# Minibinder design review: Arm DNA-binding domain-containing protein

The target is an Arm DNA-binding domain-containing protein from Sphingomonadaceae.

Target sequence: MAMPTTTINQRTVDRCWTNSRELLLWDDILRGFGVRVTGTGTKAYVFQYRLGGRESRTRRYTIGRHGSPWNATKARSEAERLAQMVASKQELEVRVVSF

Starting binder: MIKELEKVIKEALKDYDLDVDRDDDGDINFIFYIVGENDEERNKIKREIFKKFIKVVMDFYKENGLKPLKEEEIEVQNNPDVLSFTLLKRFLEQ

Computed backbone of the complex, before any changes:
């Protein structure tokens, strides 16, 4: 079954909701960009990708929660940056954490 | 096992803003939303979360007689507003 797609923008994110099951909306412009909506009202922007070919593991990167500082425009810009990193085969995960 | 692990993580880290995302491949992402006025304050919170998260997960595996995890087997994503941990499906099926 194909996953639902829509244009991810301020209007669509502001109006999306679910009363029970988690809803995942995928952007119809940028492949892998989406918003995850939970039954408790959390809206989280994500970028889903594969580093290898079709057989490699799908990974989901969380960009941030809708609100401050993230809105649909900023999240799309970040997803575009992440997509460029993936196209250049750069890793998005950190194996050694330094804060 | 997965529901119990999630429950102990939520309890140990209840003071933090945690979101749990189970993806299509069966991996679990534990996503912490970080609020701070600057990078230094956010990083201090991240260090506290990292210590507590690693400890509670490693304690869970030990206390339940599961095959021990190596710290590097927990995948980490870090950006200014988010610290997240991924447990791969193969480590959740024992």
């Amino acid at each position: 079954m194909a996953m639902p797609t829509t244009t991810i923008n301020q209007r669509t994110v502001d109006r999306c909701w679910t009363n029970s099951r988690e809803l995942l909306l995928w952007d119809d412009i940028l492949r892998g960009f989406g918003v995850r909506v939970t039954g408790t009202g959390t809206k989280a922007y994500v970028f889903q990708y594969r580093l290898g070919g079709r057989e490699s593991r799908t990974r989901r990167y969380t960009i941030g929660r809708h609100g401050s500082p993230w809105n649909a425009t900023k999240a799309r810009s970040e997803a575009e940056r992440l997509a460029q990193m993936v196209a250049s085969k750069q890793e998005l995960e950190v194996r050694v954490v330094s804060f | 096992m997965i529901k119990e692990l999630e429950k102990v993580i939520k309890e140990a880290l209840k003071d933090y803003d945690l979101d749990v995302d189970r993806d299509d491949d069966g991996d679990i992402n534990f996503i912490f939303y970080i609020v701070g006025e600057n990078d230094e304050e956010r990083n201090k919170i991240k260090r506290e979360i990292f210590k507590k998260f690693i400890k509670v997960v490693m304690d869970f595996y030990k206390e339940n007689g599961l095959k021990p995890l190596k710290e590097e087997e927990i995948e980490v994503q870090n950006n200014p507003d988010v610290l997240s941990f991924t447990l791969l499906k193969r480590f959740l099926e024992q």

All structures and outcomes here are computed, with each effect judged from a prediction model's rating of the interface and nothing measured in a lab.

## The first two strands and target R36 and R65

The first candidate carries D19E in strand 1 and Y33W in strand 2, and its predicted effect is negative. Binder E19 keeps aspartate's salt bridge to target R36 but comes near the like-charged target E22. Binder W33 extends tyrosine's contact with target R65 to A44, T62 and G64. Charge repulsion or the ring's bulk may outweigh that added packing.

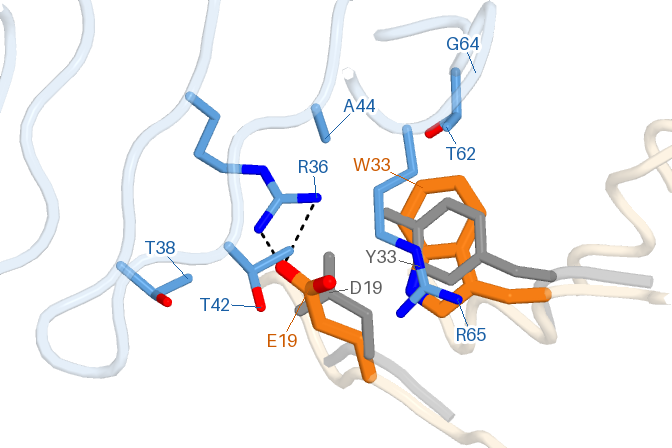
Y33W and D19E near target R36, T62 and R65, with old side chains gray, new ones orange and target residues blue. Throughout, dashed lines are the polar contacts of just the one model drawn; a bond that most other predictions lack is treated as absent in the text.

Pairing D19E with K46L in helix 2 is inferior by the score, so the starting design remains the incumbent. Binder E19 now bridges to both target R36 and R65. However, leucine gives up lysine's contact with target F99, and binder N43 and R47 lose theirs too. Either mutation could be responsible.

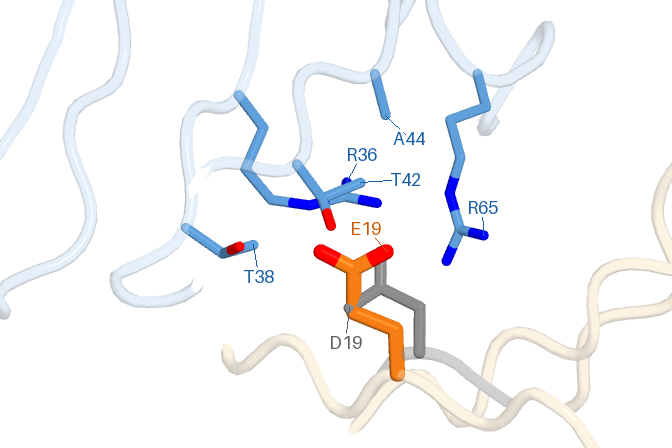
D19E beside target R36 and R65.

With I31L and Y33D in strand 2, the predicted effect is strongly negative. The original side chains rest against target T62 and R65, respectively, but the candidate cannot be placed reliably. Aspartate might seem a natural partner for arginine, yet losing the ring's packing, or changing the branching at position 31, may cost more.

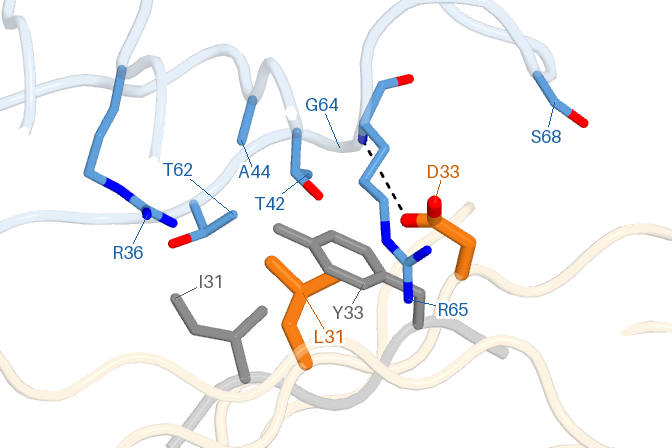
Y33D and I31L with target T62, G64 and R65.

## Helix 2 and the target's hydrophobic tail

A candidate combining helix 2 mutation F50Y with loop mutations V35Y and D81P is inferior by the score. Binder Y50 retains phenylalanine's contacts with target V97 and F99, and Y35 gains a hydrogen bond to target R65. Proline still touches target W70 but loses aspartate's hydrogen bond to it. That loss, or a hydroxyl in a hydrophobic patch, could explain the result.

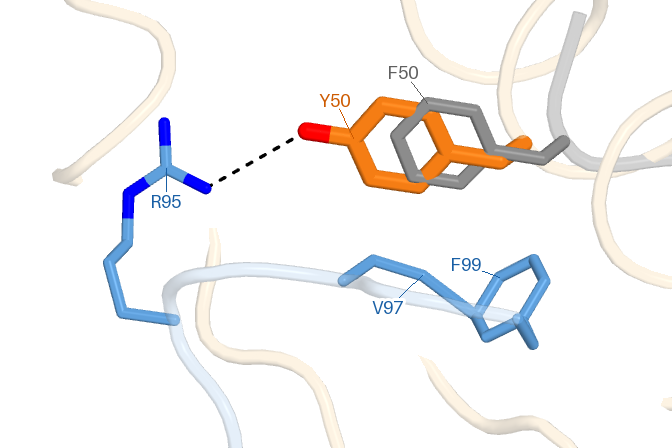
F50Y next to target R95, V97 and F99.

F50M with Q77L in strand 3 has a negative predicted effect. Methionine keeps target V97 but loses F99, as do binder N43 and K46. Leucine keeps glutamine's packing against target Y61 but not E93. A flat ring at binder position 50 and a polar group at 77 may suit these sites better, though their contributions cannot be separated.

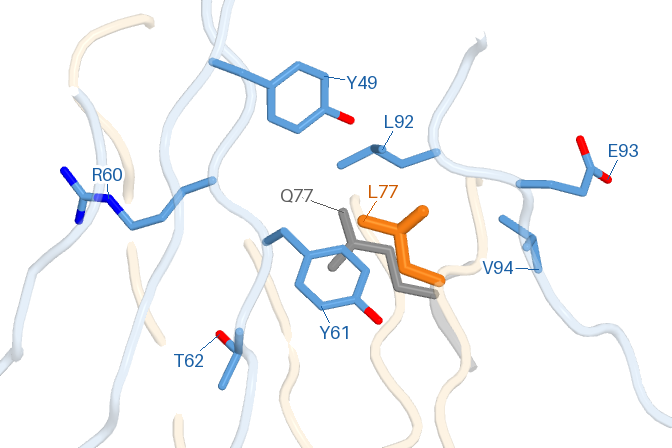
Q77L among target Y49, Y61 and E93.

## The binder's sheet and target R57 to Y61

The predicted effect of I2V and E6I in helix 1, with N29R in strand 2, is neutral, and the incumbent stays. Neither helix position holds a target contact. Binder N29 only grazes target R60, whereas arginine packs against it and hydrogen-bonds to its backbone. Placing a positive charge near target R57 and R60 may cancel that gain.

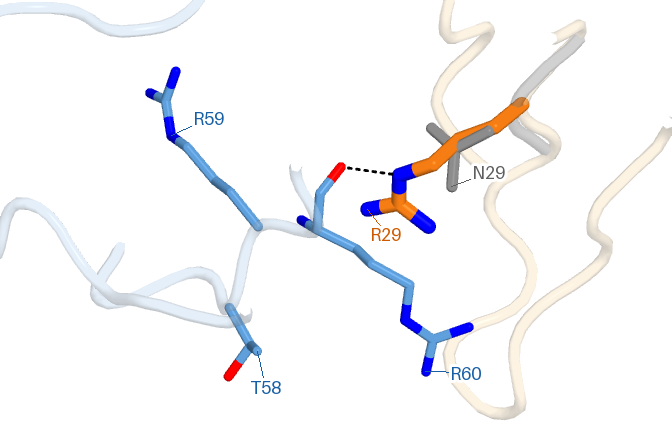
N29R alongside target T58, R59 and R60.

D27S in strand 2 and N78A in strand 3 give a candidate that is superior by the score and becomes the incumbent. Serine gives up the salt bridge to target R57, but binder D23 and D25 each form one instead. Alanine preserves asparagine's contact with target F99, and its backbone gains a hydrogen bond to target Y61. The smaller side chains may let the sheet settle more favorably, though neither can be credited alone.

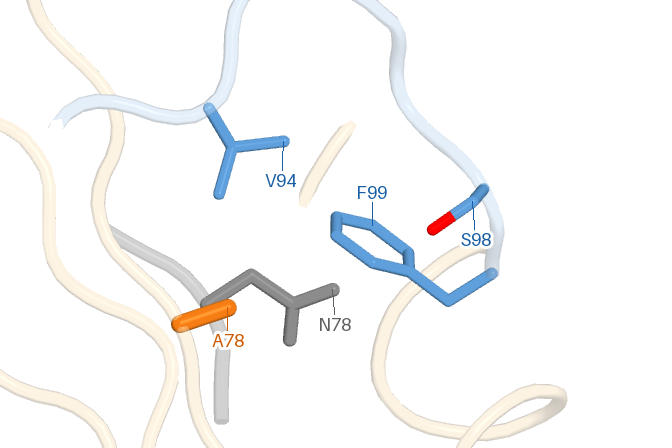
N78A near target V94, S98 and F99.

Adding V20I and D23E in strand 1 and F91H in a loop has a positive predicted effect, and all three carry forward. Binder position 20 still only brushes target R36, and position 91 makes no lasting contact. Glutamate trades aspartate's salt bridge with target R57 for packing against R60. Binder V76 and N79 gain hydrogen bonds to target E93 and the T62 backbone, respectively, so the benefit may arise indirectly through strand 3.

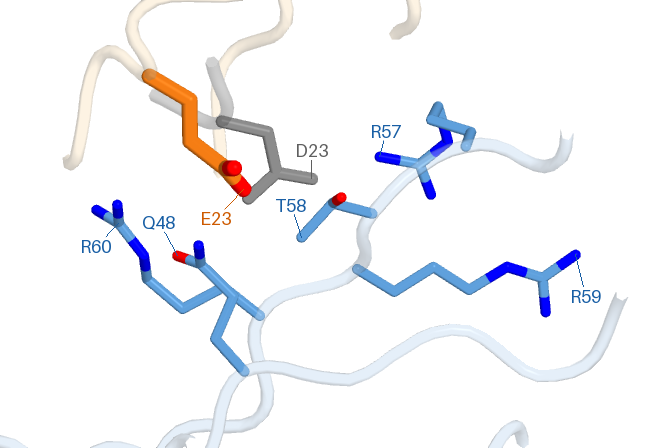
D23E with target R57, T58 and R60.

V35S in a loop and L87V in strand 4 leave the score essentially level and are not kept. Neither position engages the target steadily, before or after. Salt bridges appear from binder E23 to target R57 and from binder D24 to target R60, without evident benefit.

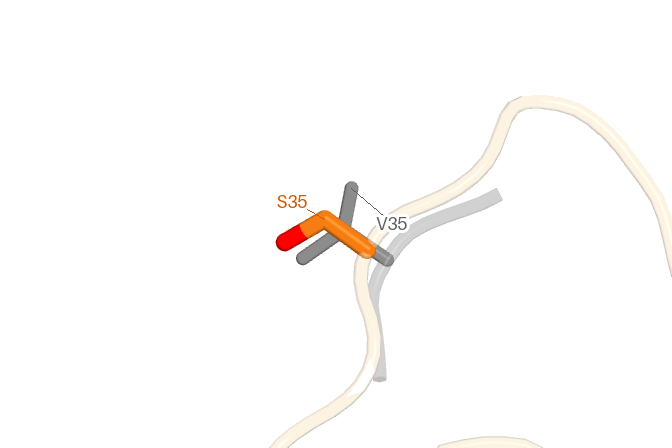
V35S, with no target residue close enough to draw.

## Strand 3 and the binder's periphery

The strand 3 pair E75Y and Q77N is inferior by the score. Tyrosine exchanges a salt bridge with target R57 for packing and a hydrogen bond with target R95. Asparagine still touches target Y61 but lacks glutamine's hydrogen bond to target Y49, perhaps because it is shorter. Binder V76 and N79 also lose hydrogen bonds, suggesting a poorer fit along the strand.

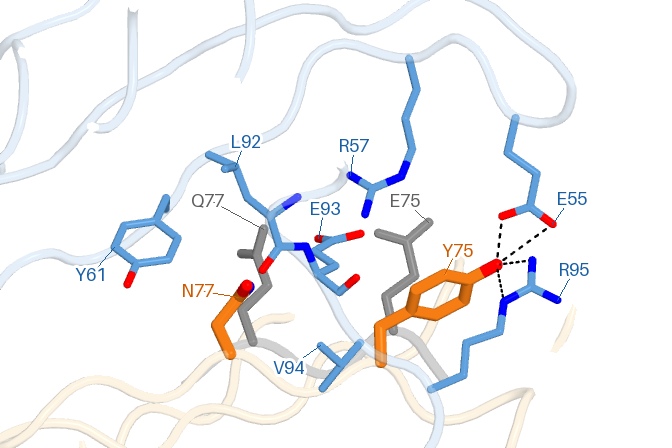
Q77N and E75Y among target R57, Y61, E93 and R95.

For K3E and L5F in helix 1, with L69I in a loop, the predicted effect is neutral. None of these positions has a stable target contact in either form, which fits the unchanged result. The incumbent stands.

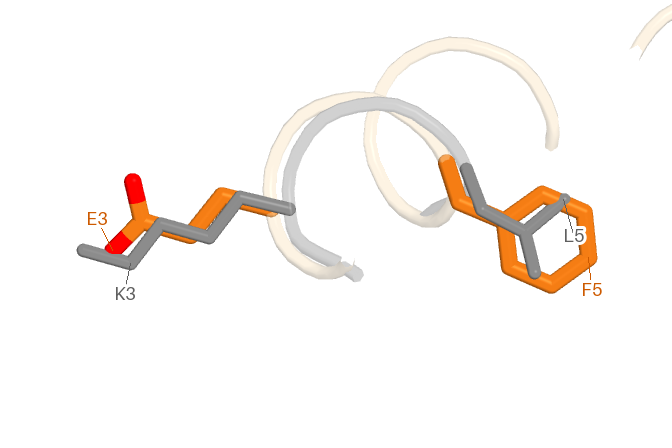
K3E and L5F, with no target residue within drawing distance.

## Around target T62, W70 and F99

V82I in strand 4 and L88I in the following loop have a negative predicted effect. Both keep their partners, target T62 and R57, respectively. Farther away, binder N43, K46 and R47 lose their packing against target F99, while binder I54 gains it. Even conservative mutations may therefore disturb how helix 2 meets the tail.

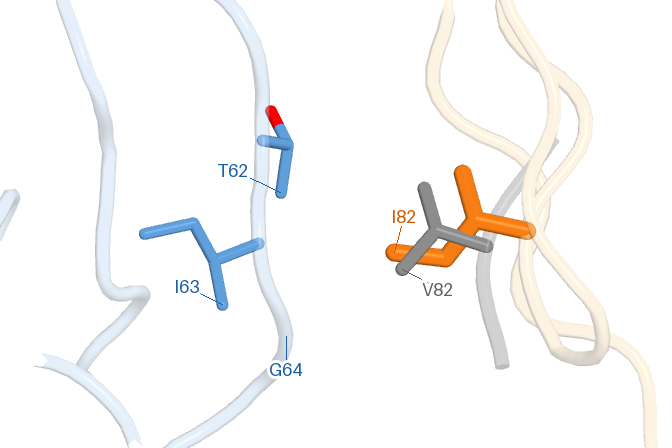
V82I beside target T62, I63 and G64.

Combining Y33H in strand 2 with R47Y and F50M in helix 2 is inferior by the score. All three retain their packing partners, and histidine adds a hydrogen bond to target R65, so the direct contacts do not explain the decline. It may reflect changes elsewhere: binder N43 leaves target F99, binder V76 loses its bond to target E93, and binder R22 approaches the like-charged target R21.

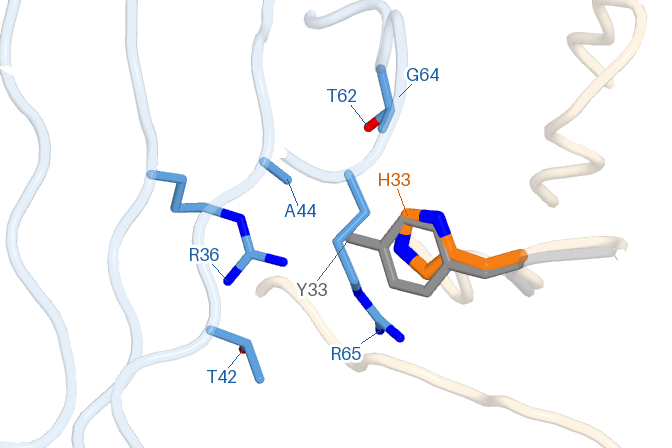
Y33H near target R36, T62 and R65.

I2V in helix 1, with loop mutations L69I and D81G, is comparable to the incumbent by the score and is not adopted. Binder positions 2 and 69 still lack steady contacts. Glycine removes the hydrogen bond to target W70, suggesting that this bond is dispensable in this background.

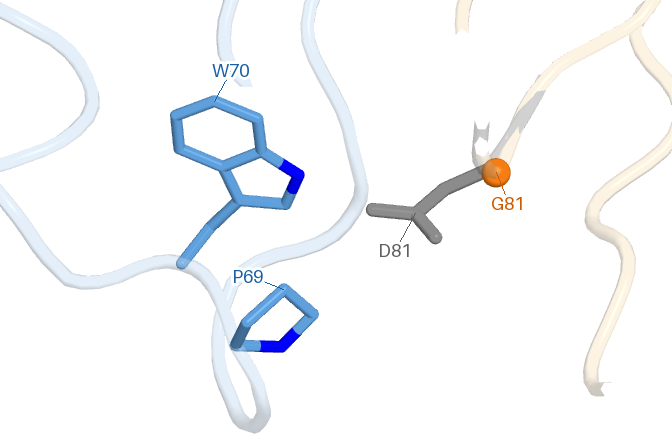
D81G next to target P69 and W70.

## The polar contacts at target R36 and Y61

The predicted effect of D19N and E23Q in strand 1, with Q77P in strand 3, is strongly negative. The binder shifts position. Its salt bridge from position 19 to target R36 becomes a hydrogen bond, and Q23 bonds to the target R60 backbone where glutamate packed. Proline loses target Y49 and Y61, and binder E75 and V76 lose contacts too. Proline lacks a backbone NH and may distort the strand, while removing two negative charges may also hurt against this arginine-rich surface.

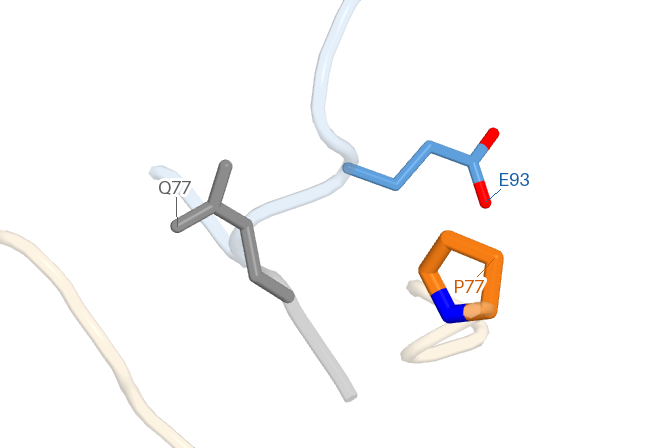
Q77P near target E93, with the old binder laid onto the new pose.

N79W in strand 3 with D81K in the adjoining loop is far inferior by the score. No reliable binding arrangement emerges. In the incumbent, N79 hydrogen-bonds to target Y61 and the backbone of T62 and I63, while binder D81 bonds to target W70. Tryptophan probably cannot reproduce the small amide's network. The earlier tolerance of D81G points toward position 79, although lysine could bring its own penalty.

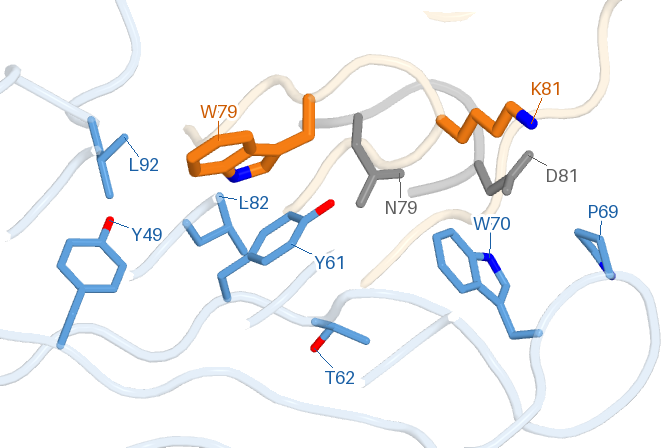
N79W and D81K with target Y61, T62, P69 and W70.

## The interface as a whole

The best design carries V20I, D23E, D27S, N78A and F91H. It is superior to the start by the score, and its interface is confidently predicted.

Final binder: MIKELEKVIKEALKDYDLDIDREDDGSINFIFYIVGENDEERNKIKREIFKKFIKVVMDFYKENGLKPLKEEEIEVQANPDVLSFTLLKRHLEQ

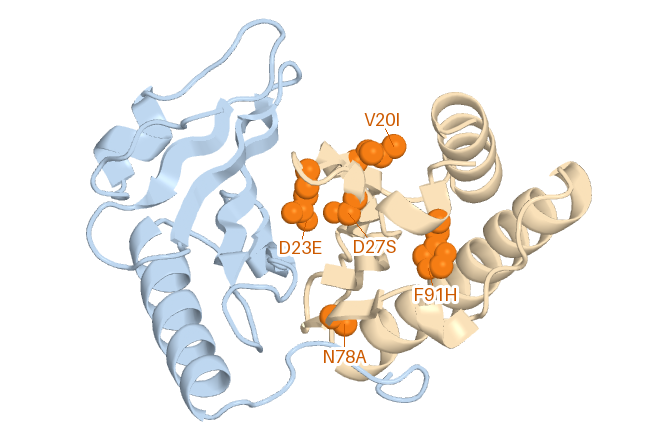
The final complex, with the target pale blue, the binder pale orange and side chains that differ from the start as orange spheres.

The predictions favor an acidic binder surface facing the target's arginines: D17 meets target R65, D19 and D21 meet target R36, D21 and E23 meet target R60, and D25 and E75 meet target R57. Extra salt bridges alone do not guarantee improvement.

Along strand 3, they favor backbone pairing between binder V76 and target V94, with the amides of binder Q77 and N79 serving target Y49, Y61 and the nearby backbone. Small residues at binder positions 27 and 78 are favored as a pair.

For packing, the preferred model sets binder I31 and V82 against target T62, and binder Y33 against target R65. It surrounds target F99 with the binder's aromatic F50, supported by N43, K46, R47, A78 and L83.

Because mutations come in groups, the cautions are inferences: avoid proline within strand 3, bulk at binder position 79, glutamate at 19, aspartate at 33, and changes that draw helix 2 away from target F99.